Side-chain choices for a nanobody against an HdeA/HdeB family protein

The target is an HdeA/HdeB family protein, or possibly one domain of it. The nanobody is modelled on a mostly helical site, where two tryptophans and several aliphatic side chains lie among glutamates, glutamines and serines.

Target sequence: MRALMMGLIGLGLTSGMAAAQGMDPANCAQSAKVVMEAVQARKDGIPQARTERELRRVLDRNAGQQLAEWIYSLPADELTPEVGRSWKAQCEGQ

Starting nanobody: QVQLVESGGGLVQAGGSLRLSCAASGFISSIFLMAWFRRAPGKEREFVAAIGTILGNTFYTDSVKGRFTISRDHAKNTVSLQMNSLRPEDTAVYYCAAARTFDFSPEGFNYWGQGTRVTVSA

Predicted starting complex, target first:
């Protein structure tokens, strides 16, 4: 999902920013599914570094790193569909 | 596990400005959303502004849009609230809060600071 590429100028001039605000809802829904796959990977015992590489490949490199860190830092009992819903809400700018 | 410490409150005249700061420490990697709430005398806590920790998206309650700006310094794990054009109605204790998920209700926030008092005189 390349939802973070909403403008060429924004990427090059906003050093340190992970993503553009208010991305296309369809792209946010798709990337939320990718986030839930990462949640399942953690549940299956996949090391954070491997999940991070996959997230960086599918999403923005910086966002993928931060997503993996977040997902693997959550309490285990909070690895629920709420994770994907939270990502979707932030992605959509709500 | 996560500790939040606010600073920057004080007394200011209407039309003035203040900058609030919130320092986060501890196990902060689990934090997805950081926010400011406020509680005016005799009222319940209300949402003011929030910022997402991954995408940096910002959110504001309507009454502060255009006057307040929330920002985050990832390297220092701090969140700030620049408050301009202050009005007496902005008088409140301001709380920094952090959540592991995306929610604007007070019940959705896992960690709270002790608050910093802002008084705006007419």
């Amino acid at each position: 999902m390349r939802a973070l590429m909403m403008g060429l100028i924004g990427l090059g001039l906003t050093s340190g920013m992970a993503a553009a605000q208010g991305m296309d809802p369809a792209n946010c829904a798709q990337s939320a599914k990718v986030v839930m796959e990462a949640v399942q990977a953690r549940k299956d015992g996949i090391p954070q570094a491997r999940t991070e590489r996959e997230l960086r490949r599918v999403l923005d490199r910086n966002a993928g790193q931060q997503l993996a860190e977040w997902i693997y830092s959550l309490p285990a009992d909070e690895l629920t569909p709420e994770v994907g819903r939270s990502w979707k809400a932030q992605c959509e700018g709500q | 596990q996560v500790q939040l410490v606010e600073s920057g409150g004080g007394l200011v005249q209407a039309g003035g400005s203040l900058r609030l700061s919130c320092a986060a420490s501890g196990f902060i990697s689990s934090i997805f959303l950081m926010a400011w709430f406020r509680r005016a005398p005799g009222k319940e806590r209300e949402f003011v502004a929030a910022i997402g920790t991954i995408l940096g998206n910002t959110f504001y309650t309507d009454s502060v849009k255009g006057r307040f700006t929330i920002s985050r310094d990832h390297a220092k794990n701090t969140v700030s609230l620049q408050m301009n054009s202050l009005r007496p109605e902005d008088t409140a204790v301001y709380y920094c809060a952090a959540a592991r998920t995306f929610d604007f209700s007070p019940e959705g926030f896992n960690y709270w600071g002790q608050g910093t008092r802002v008084t705006v005189s007419a």

All structures and binding changes here are computed, with none confirmed by measurement. Numbering runs sequentially along each chain and follows no antibody scheme. Each candidate is made from the parent sequence, meaning the best design so far, and mutations are always in the binder.

Candidate 1 is G52->Q + R100->F. In CDR2, G52 only grazes target Q90. In CDR3, R100 makes a backbone hydrogen bond to target W70, lies against L74, P75 and E78, and forms a salt bridge with E78. Following these mutations, the complex is predicted to be far less stable. No reliable pose emerges, but losing the charge pair or crowding the glycine position could each be responsible.

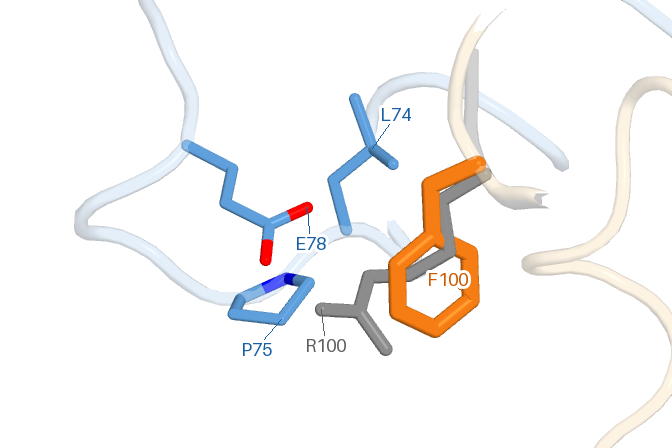
R100->F overlaid on the parent pose near target L74, P75 and E78, with the old side chain gray, the new one orange and target residues blue. Throughout, dashed lines are the polar contacts of just the one model drawn; the text counts only contacts that most of the models share.

Candidate 2 is F32->W + T58->G. F32 in CDR1 sits among target W70, S86, W87 and Q90, while T58 in CDR2 has no consistent contact. Predicted affinity declines steeply from the parent sequence, with no trustworthy placement. Tryptophan may be too large here, or glycine may loosen CDR2.

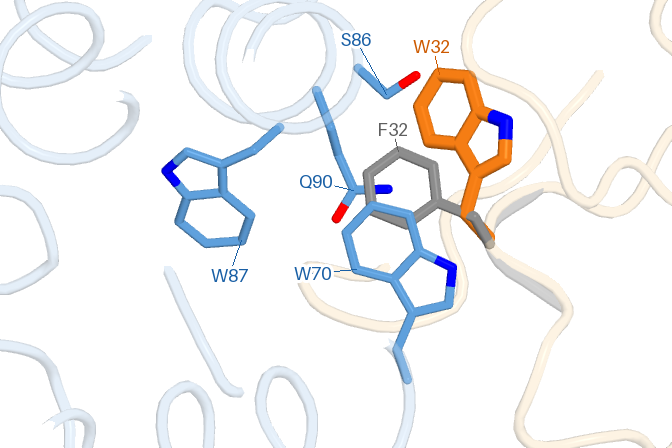
F32->W overlaid on the parent pose, with target W70, S86, W87 and Q90.

Candidate 3 is S29->Y + N57->Y. S29 in CDR1 hydrogen bonds to target E69, and N57 in CDR2 to the backbone of target Q90. The computed verdict is strongly destabilizing for binding. The new contacts are uncertain, though bulky rings probably cannot reproduce those short polar links.

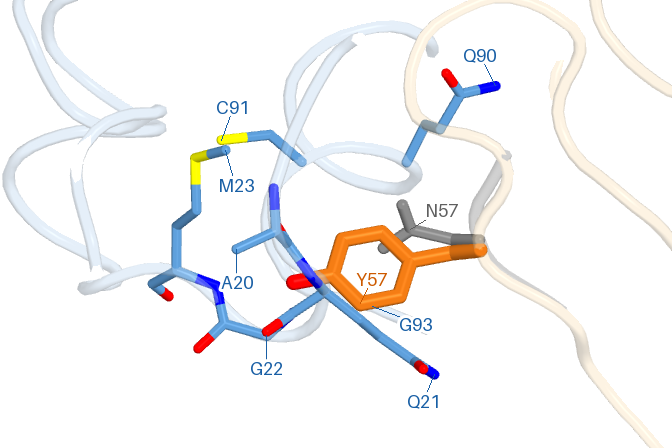
N57->Y overlaid on the parent pose, with target M23, Q90, C91 and G93.

Candidate 4 is I54->Y + R100->K. I54 in CDR2 nestles among target A63, Q66, L67, W70 and W87, and R100 pairs with target E78. This variant's predicted binding is far weaker than that of the parent sequence, and its pose is unresolved. Tyrosine may overfill the hollow, but lysine also changes the reach and shape of the positive charge.

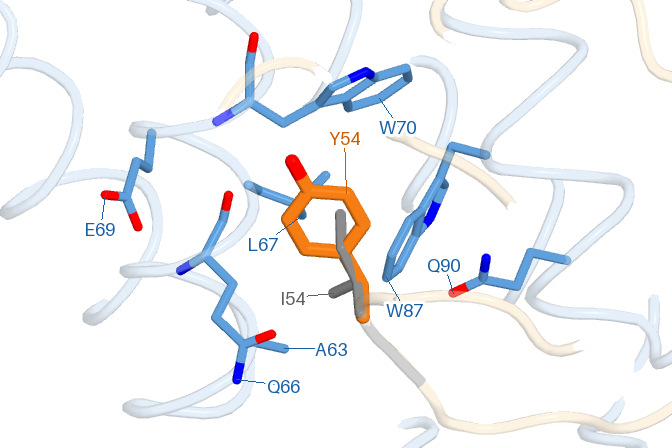
I54->Y overlaid on the parent pose, with target A63, Q66, L67, W70 and W87.

Candidate 5 is F102->E + F104->S, both in CDR3. F102 covers target S86, A89, Q90 and Q94 and makes a backbone hydrogen bond to S86, while F104 touches target Q94. The variant is expected to engage the target much less strongly. It has no dependable pose, plausibly because two polar side chains cannot replace the packing of two rings.

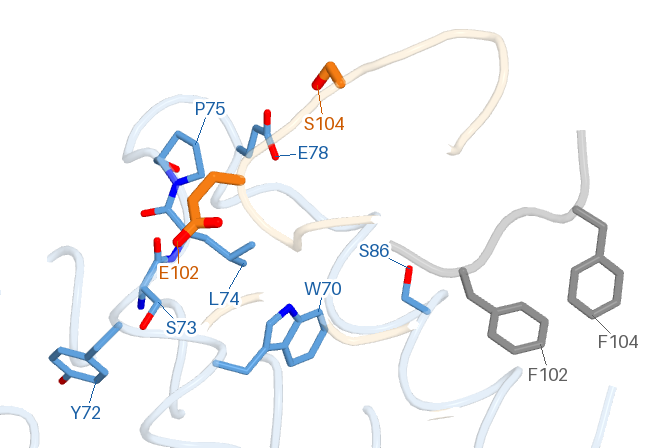
F102->E + F104->S overlaid on the parent pose, with target W70, L74, E78 and S86.

Candidate 6 is F32->Y, adding a hydroxyl to the ring that meets target W70 and W87. After this mutation, the binder is predicted to bind far more loosely. No clear pose results. Such a large effect from one hydroxyl suggests a snug site with little tolerance for extra length or polarity.

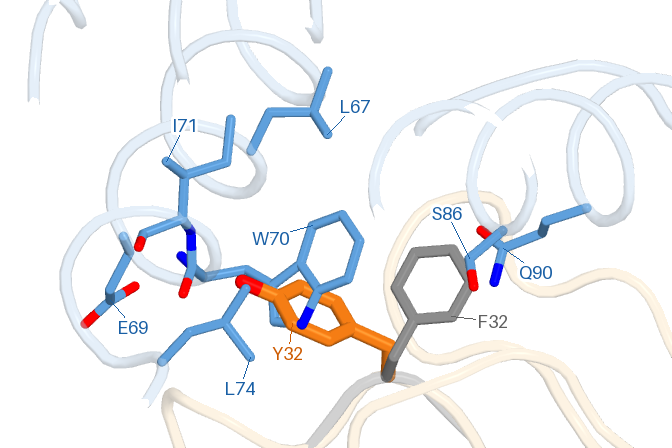
F32->Y overlaid on the parent pose, with target W70, L74, S86 and Q90.

Candidate 7 is L55->N + R100->K. L55 in CDR2 rests on target W87, Q90 and C91, with a backbone hydrogen bond to Q90, and R100 bridges to target E78. With both changes, the modelled complex is much less stable and its geometry uncertain. Asparagine seems a poor partner for that largely nonpolar patch, although the lysine could also contribute.

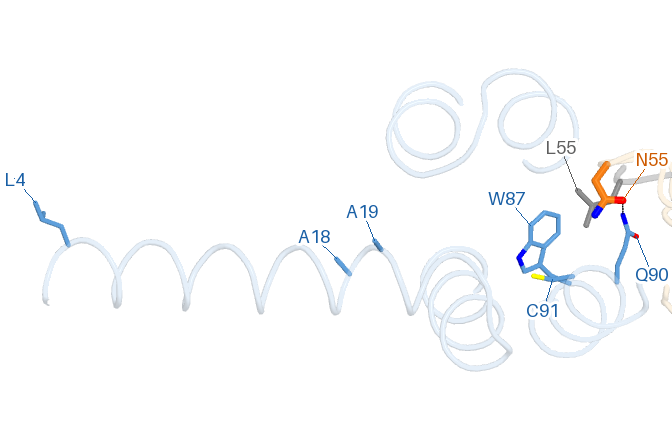
L55->N, with target W87, Q90 and C91.

Candidate 8 is F32->N + F59->N. F32 contacts both target tryptophans, and F59 in CDR2 lies over target G93 and Q94. Computed affinity falls far below that of the parent sequence. The binder cannot be placed reliably, and the loss of hydrophobic surface in two loops is a likely cause.

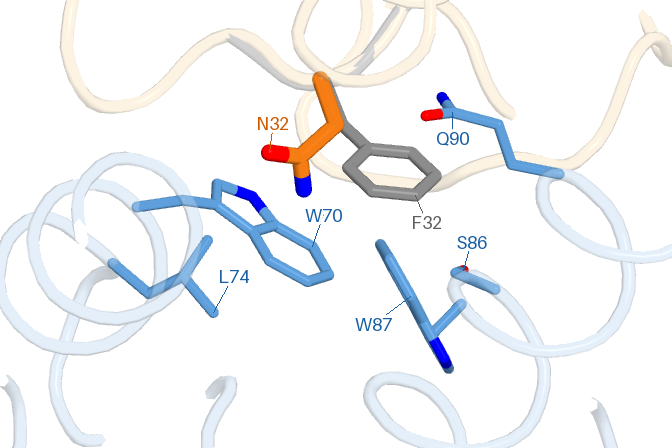
F32->N overlaid on the parent pose, with target W70, S86, W87 and Q90.

Candidate 9 is S30->D + F59->R. S30 in CDR1 touches target S73 and makes a backbone hydrogen bond to W70, while F59 covers target G93 and Q94. The pair is predicted to be severely destabilizing for binding, leaving no settled pose. Aspartate may be repelled by nearby target E69, and arginine may pack less well than the ring.

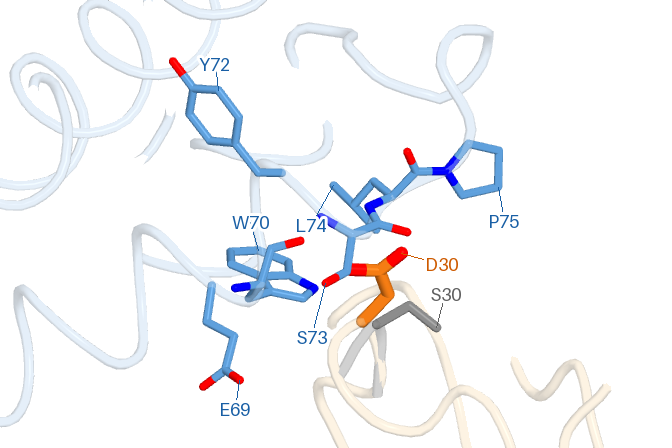
S30->D overlaid on the parent pose, with target E69, W70 and S73.

Candidate 10 is S29->W, replacing the serine that hydrogen bonds to target E69. Its modelled binding is far weaker than that of the parent sequence. Without a credible pose the reason is an inference, but a large ring may both crowd the target helix and forfeit the bond, which would also fit candidate 3.

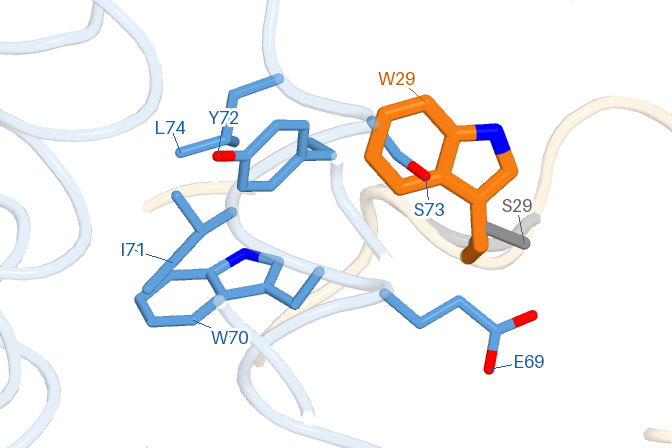
S29->W overlaid on the parent pose, with target E69, W70 and S73.

Candidate 11 is L55->P + F59->N. These CDR2 residues meet target W87, Q90 and C91, and target G93 and Q94, respectively. The variant is predicted to engage the target far less strongly, with no well-defined arrangement. Proline may distort the backbone that bonds to target Q90, while asparagine gives up aromatic packing.

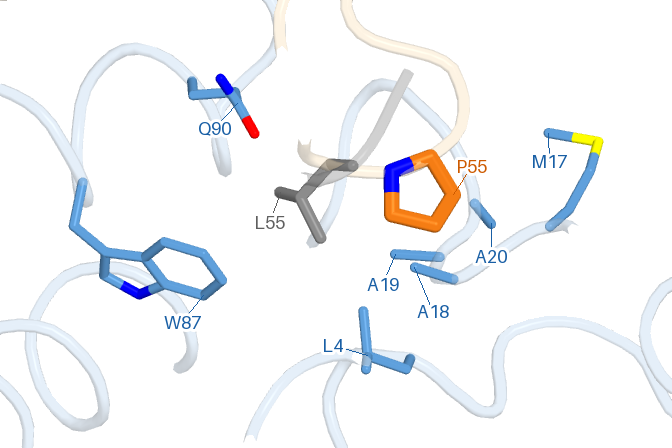
L55->P overlaid on the parent pose, with target W87 and Q90.

Candidate 12 is F32->L + L55->V. F32 touches target W70, S86, W87 and Q90, and L55 touches target W87, Q90 and C91. After these mutations, the binder is expected to bind tighter, and it becomes the parent sequence.

L32 keeps target W70, S86 and Q90, loses W87 and adds a backbone hydrogen bond to Q90. V55 retains the leucine's contacts except target C91, and binder T101 eases away from target E82. Both replacements are smaller but still hydrophobic, which may let the loops seat better. Neither can be credited alone.

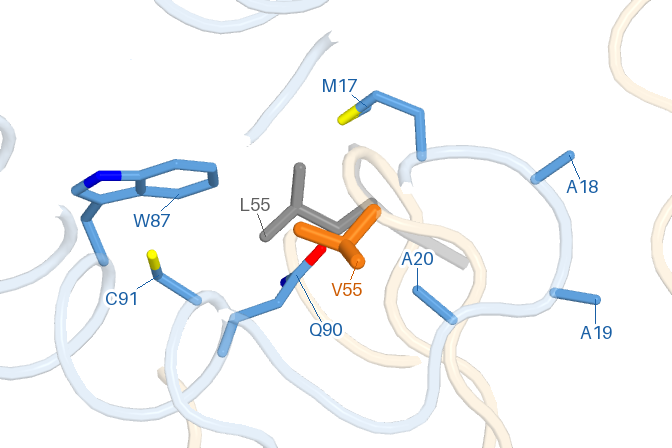
L55->V, with target W87, Q90 and C91.

Candidate 13 is V55->L + T101->H. V55 lies against target W87 and Q90, while T101 in CDR3 only brushes target E82 and S86. Following these changes, the complex is predicted to be more stable, so both carry forward.

L55 now meets target M23, W87 and C91, although the backbone bonds from binder positions 54 and 55 to target Q90 are lost. H101 reaches target L74, E78 and E82 and hydrogen bonds to E78, against which binder R100 also gains packing. Filling unused space at position 101 is a plausible explanation, but the restored leucine may share in it.

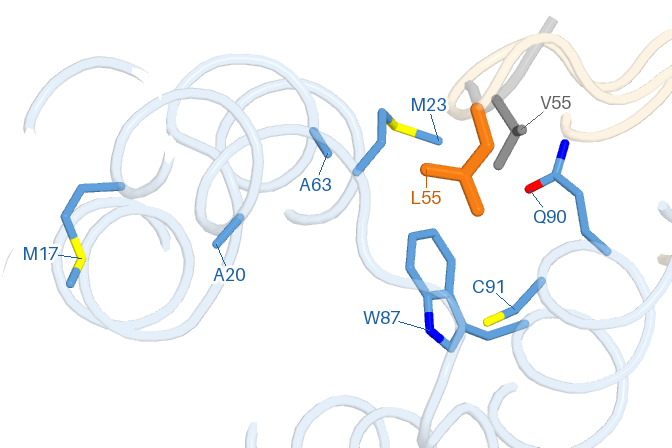
V55->L, with target M23, W87, Q90 and C91.

Candidate 14 is I54->F + H101->T. I54 occupies the hollow beside target L67, W70 and W87, and H101 contacts target L74, E78 and E82. Predicted affinity drops sharply from the parent sequence, and no convincing pose remains. As in candidate 4, a ring at position 54 may not fit, though threonine probably also surrenders the histidine's contacts.

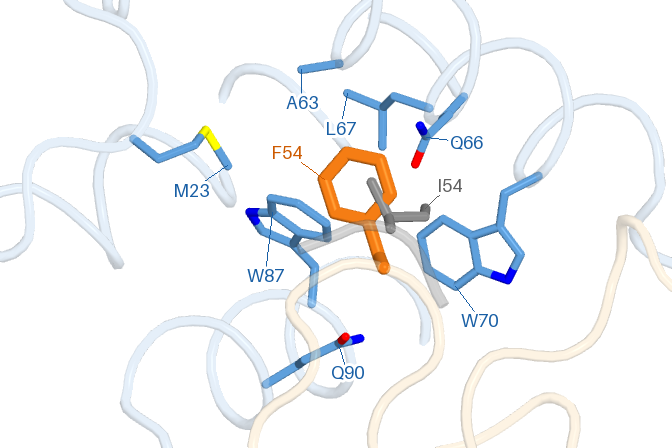
I54->F, with target A63, Q66, L67, W70 and W87.

Candidate 15 is L32->V + T58->Y. L32 touches target W70, S86 and Q90, and in this parent T58 makes a backbone hydrogen bond to target Q94. The computed effect is destabilizing for binding, so the parent sequence stays.

V32 reaches only target W70, and Y58 trades its bond for contact with target Q21. Binder F102 gains target W70 and W87, but binder S30 loses target W70 and S73, and binder R100 leaves target L74. Valine may be too short, prompting a rearrangement, though the tyrosine could also shift the interface.

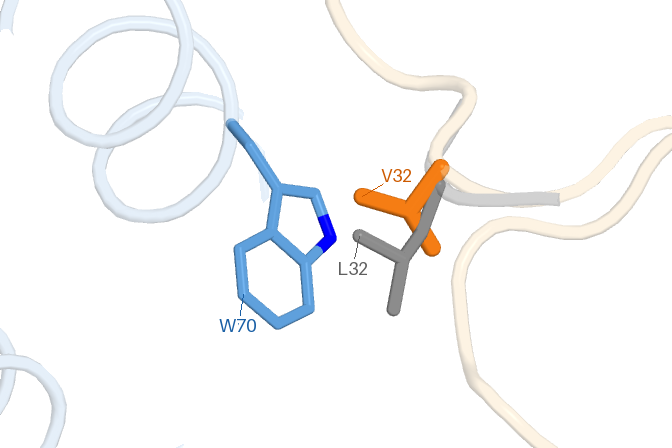
L32->V beside target W70, with the parent binder overlaid on the new pose.

Candidate 16 is H101->F. The histidine lies against target L74, E78 and E82 and hydrogen bonds to E78. This variant's predicted binding is stronger than that of the parent sequence, and the mutation is kept.

F101 retains target L74 and E78, gives up E82 and the hydrogen bond, and adds W70, V83 and S86. Binder L32 exchanges target S86 for W87, and binder R100 loses packing against target E78 while keeping the salt bridge. This single mutation isolates the gain, and suggests that covering the nonpolar patch is worth more than the histidine's hydrogen bond.

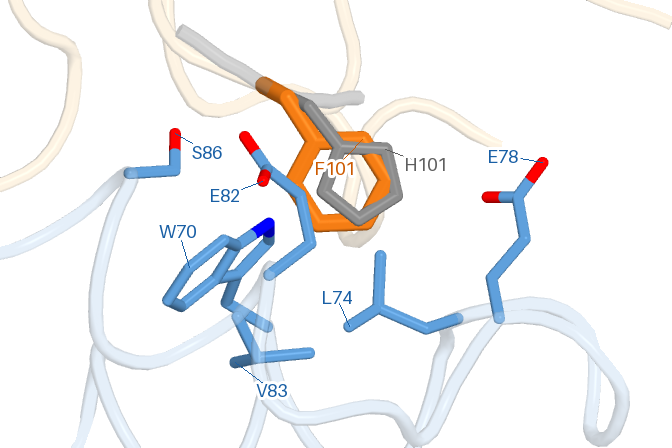
H101->F, with target W70, L74, E78, E82, V83 and S86.

Candidate 16 is the best design overall, with a confidently modelled interface and far better predicted binding than the start. Its net changes are F32->L + T101->F.

Final sequence: QVQLVESGGGLVQAGGSLRLSCAASGFISSILLMAWFRRAPGKEREFVAAIGTILGNTFYTDSVKGRFTISRDHAKNTVSLQMNSLRPEDTAVYYCAAARFFDFSPEGFNYWGQGTRVTVSA

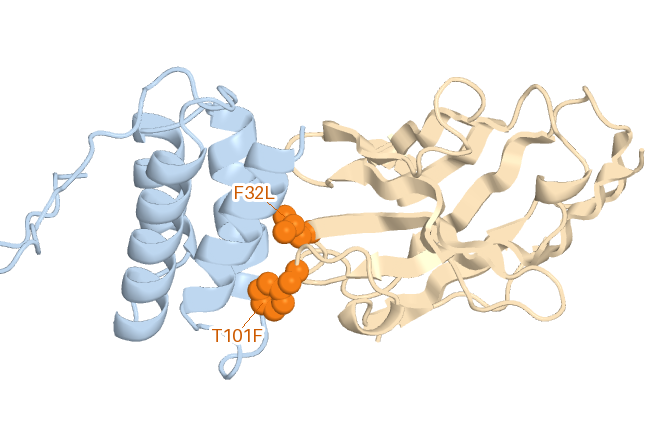
The whole final complex, with the target pale blue, the binder pale orange and side chains that differ from the start as orange spheres.

For this target, the predictions favor closely fitted hydrophobic side chains around its W70 and W87. In the binder, that means leucine at 32, isoleucine at 54, an aliphatic residue such as leucine at 55, and phenylalanine at 101 reaching toward target L74 and V83. Binder F59 and F102 extend the packing around target Q90. The favored design also keeps small polar residues at 29, 30 and 57, and arginine at 100 opposite target E78.

The clearest predicted liabilities are tyrosine at 32 and tryptophan at 29, each tested alone. With less certainty, because they come from paired mutations, the predictions also disfavor rings at 54, tryptophan, asparagine or valine at 32, asparagine or proline at 55, aspartate at 30, replacing R100, and polar substitutes for the phenylalanines at 59, 102 and 104.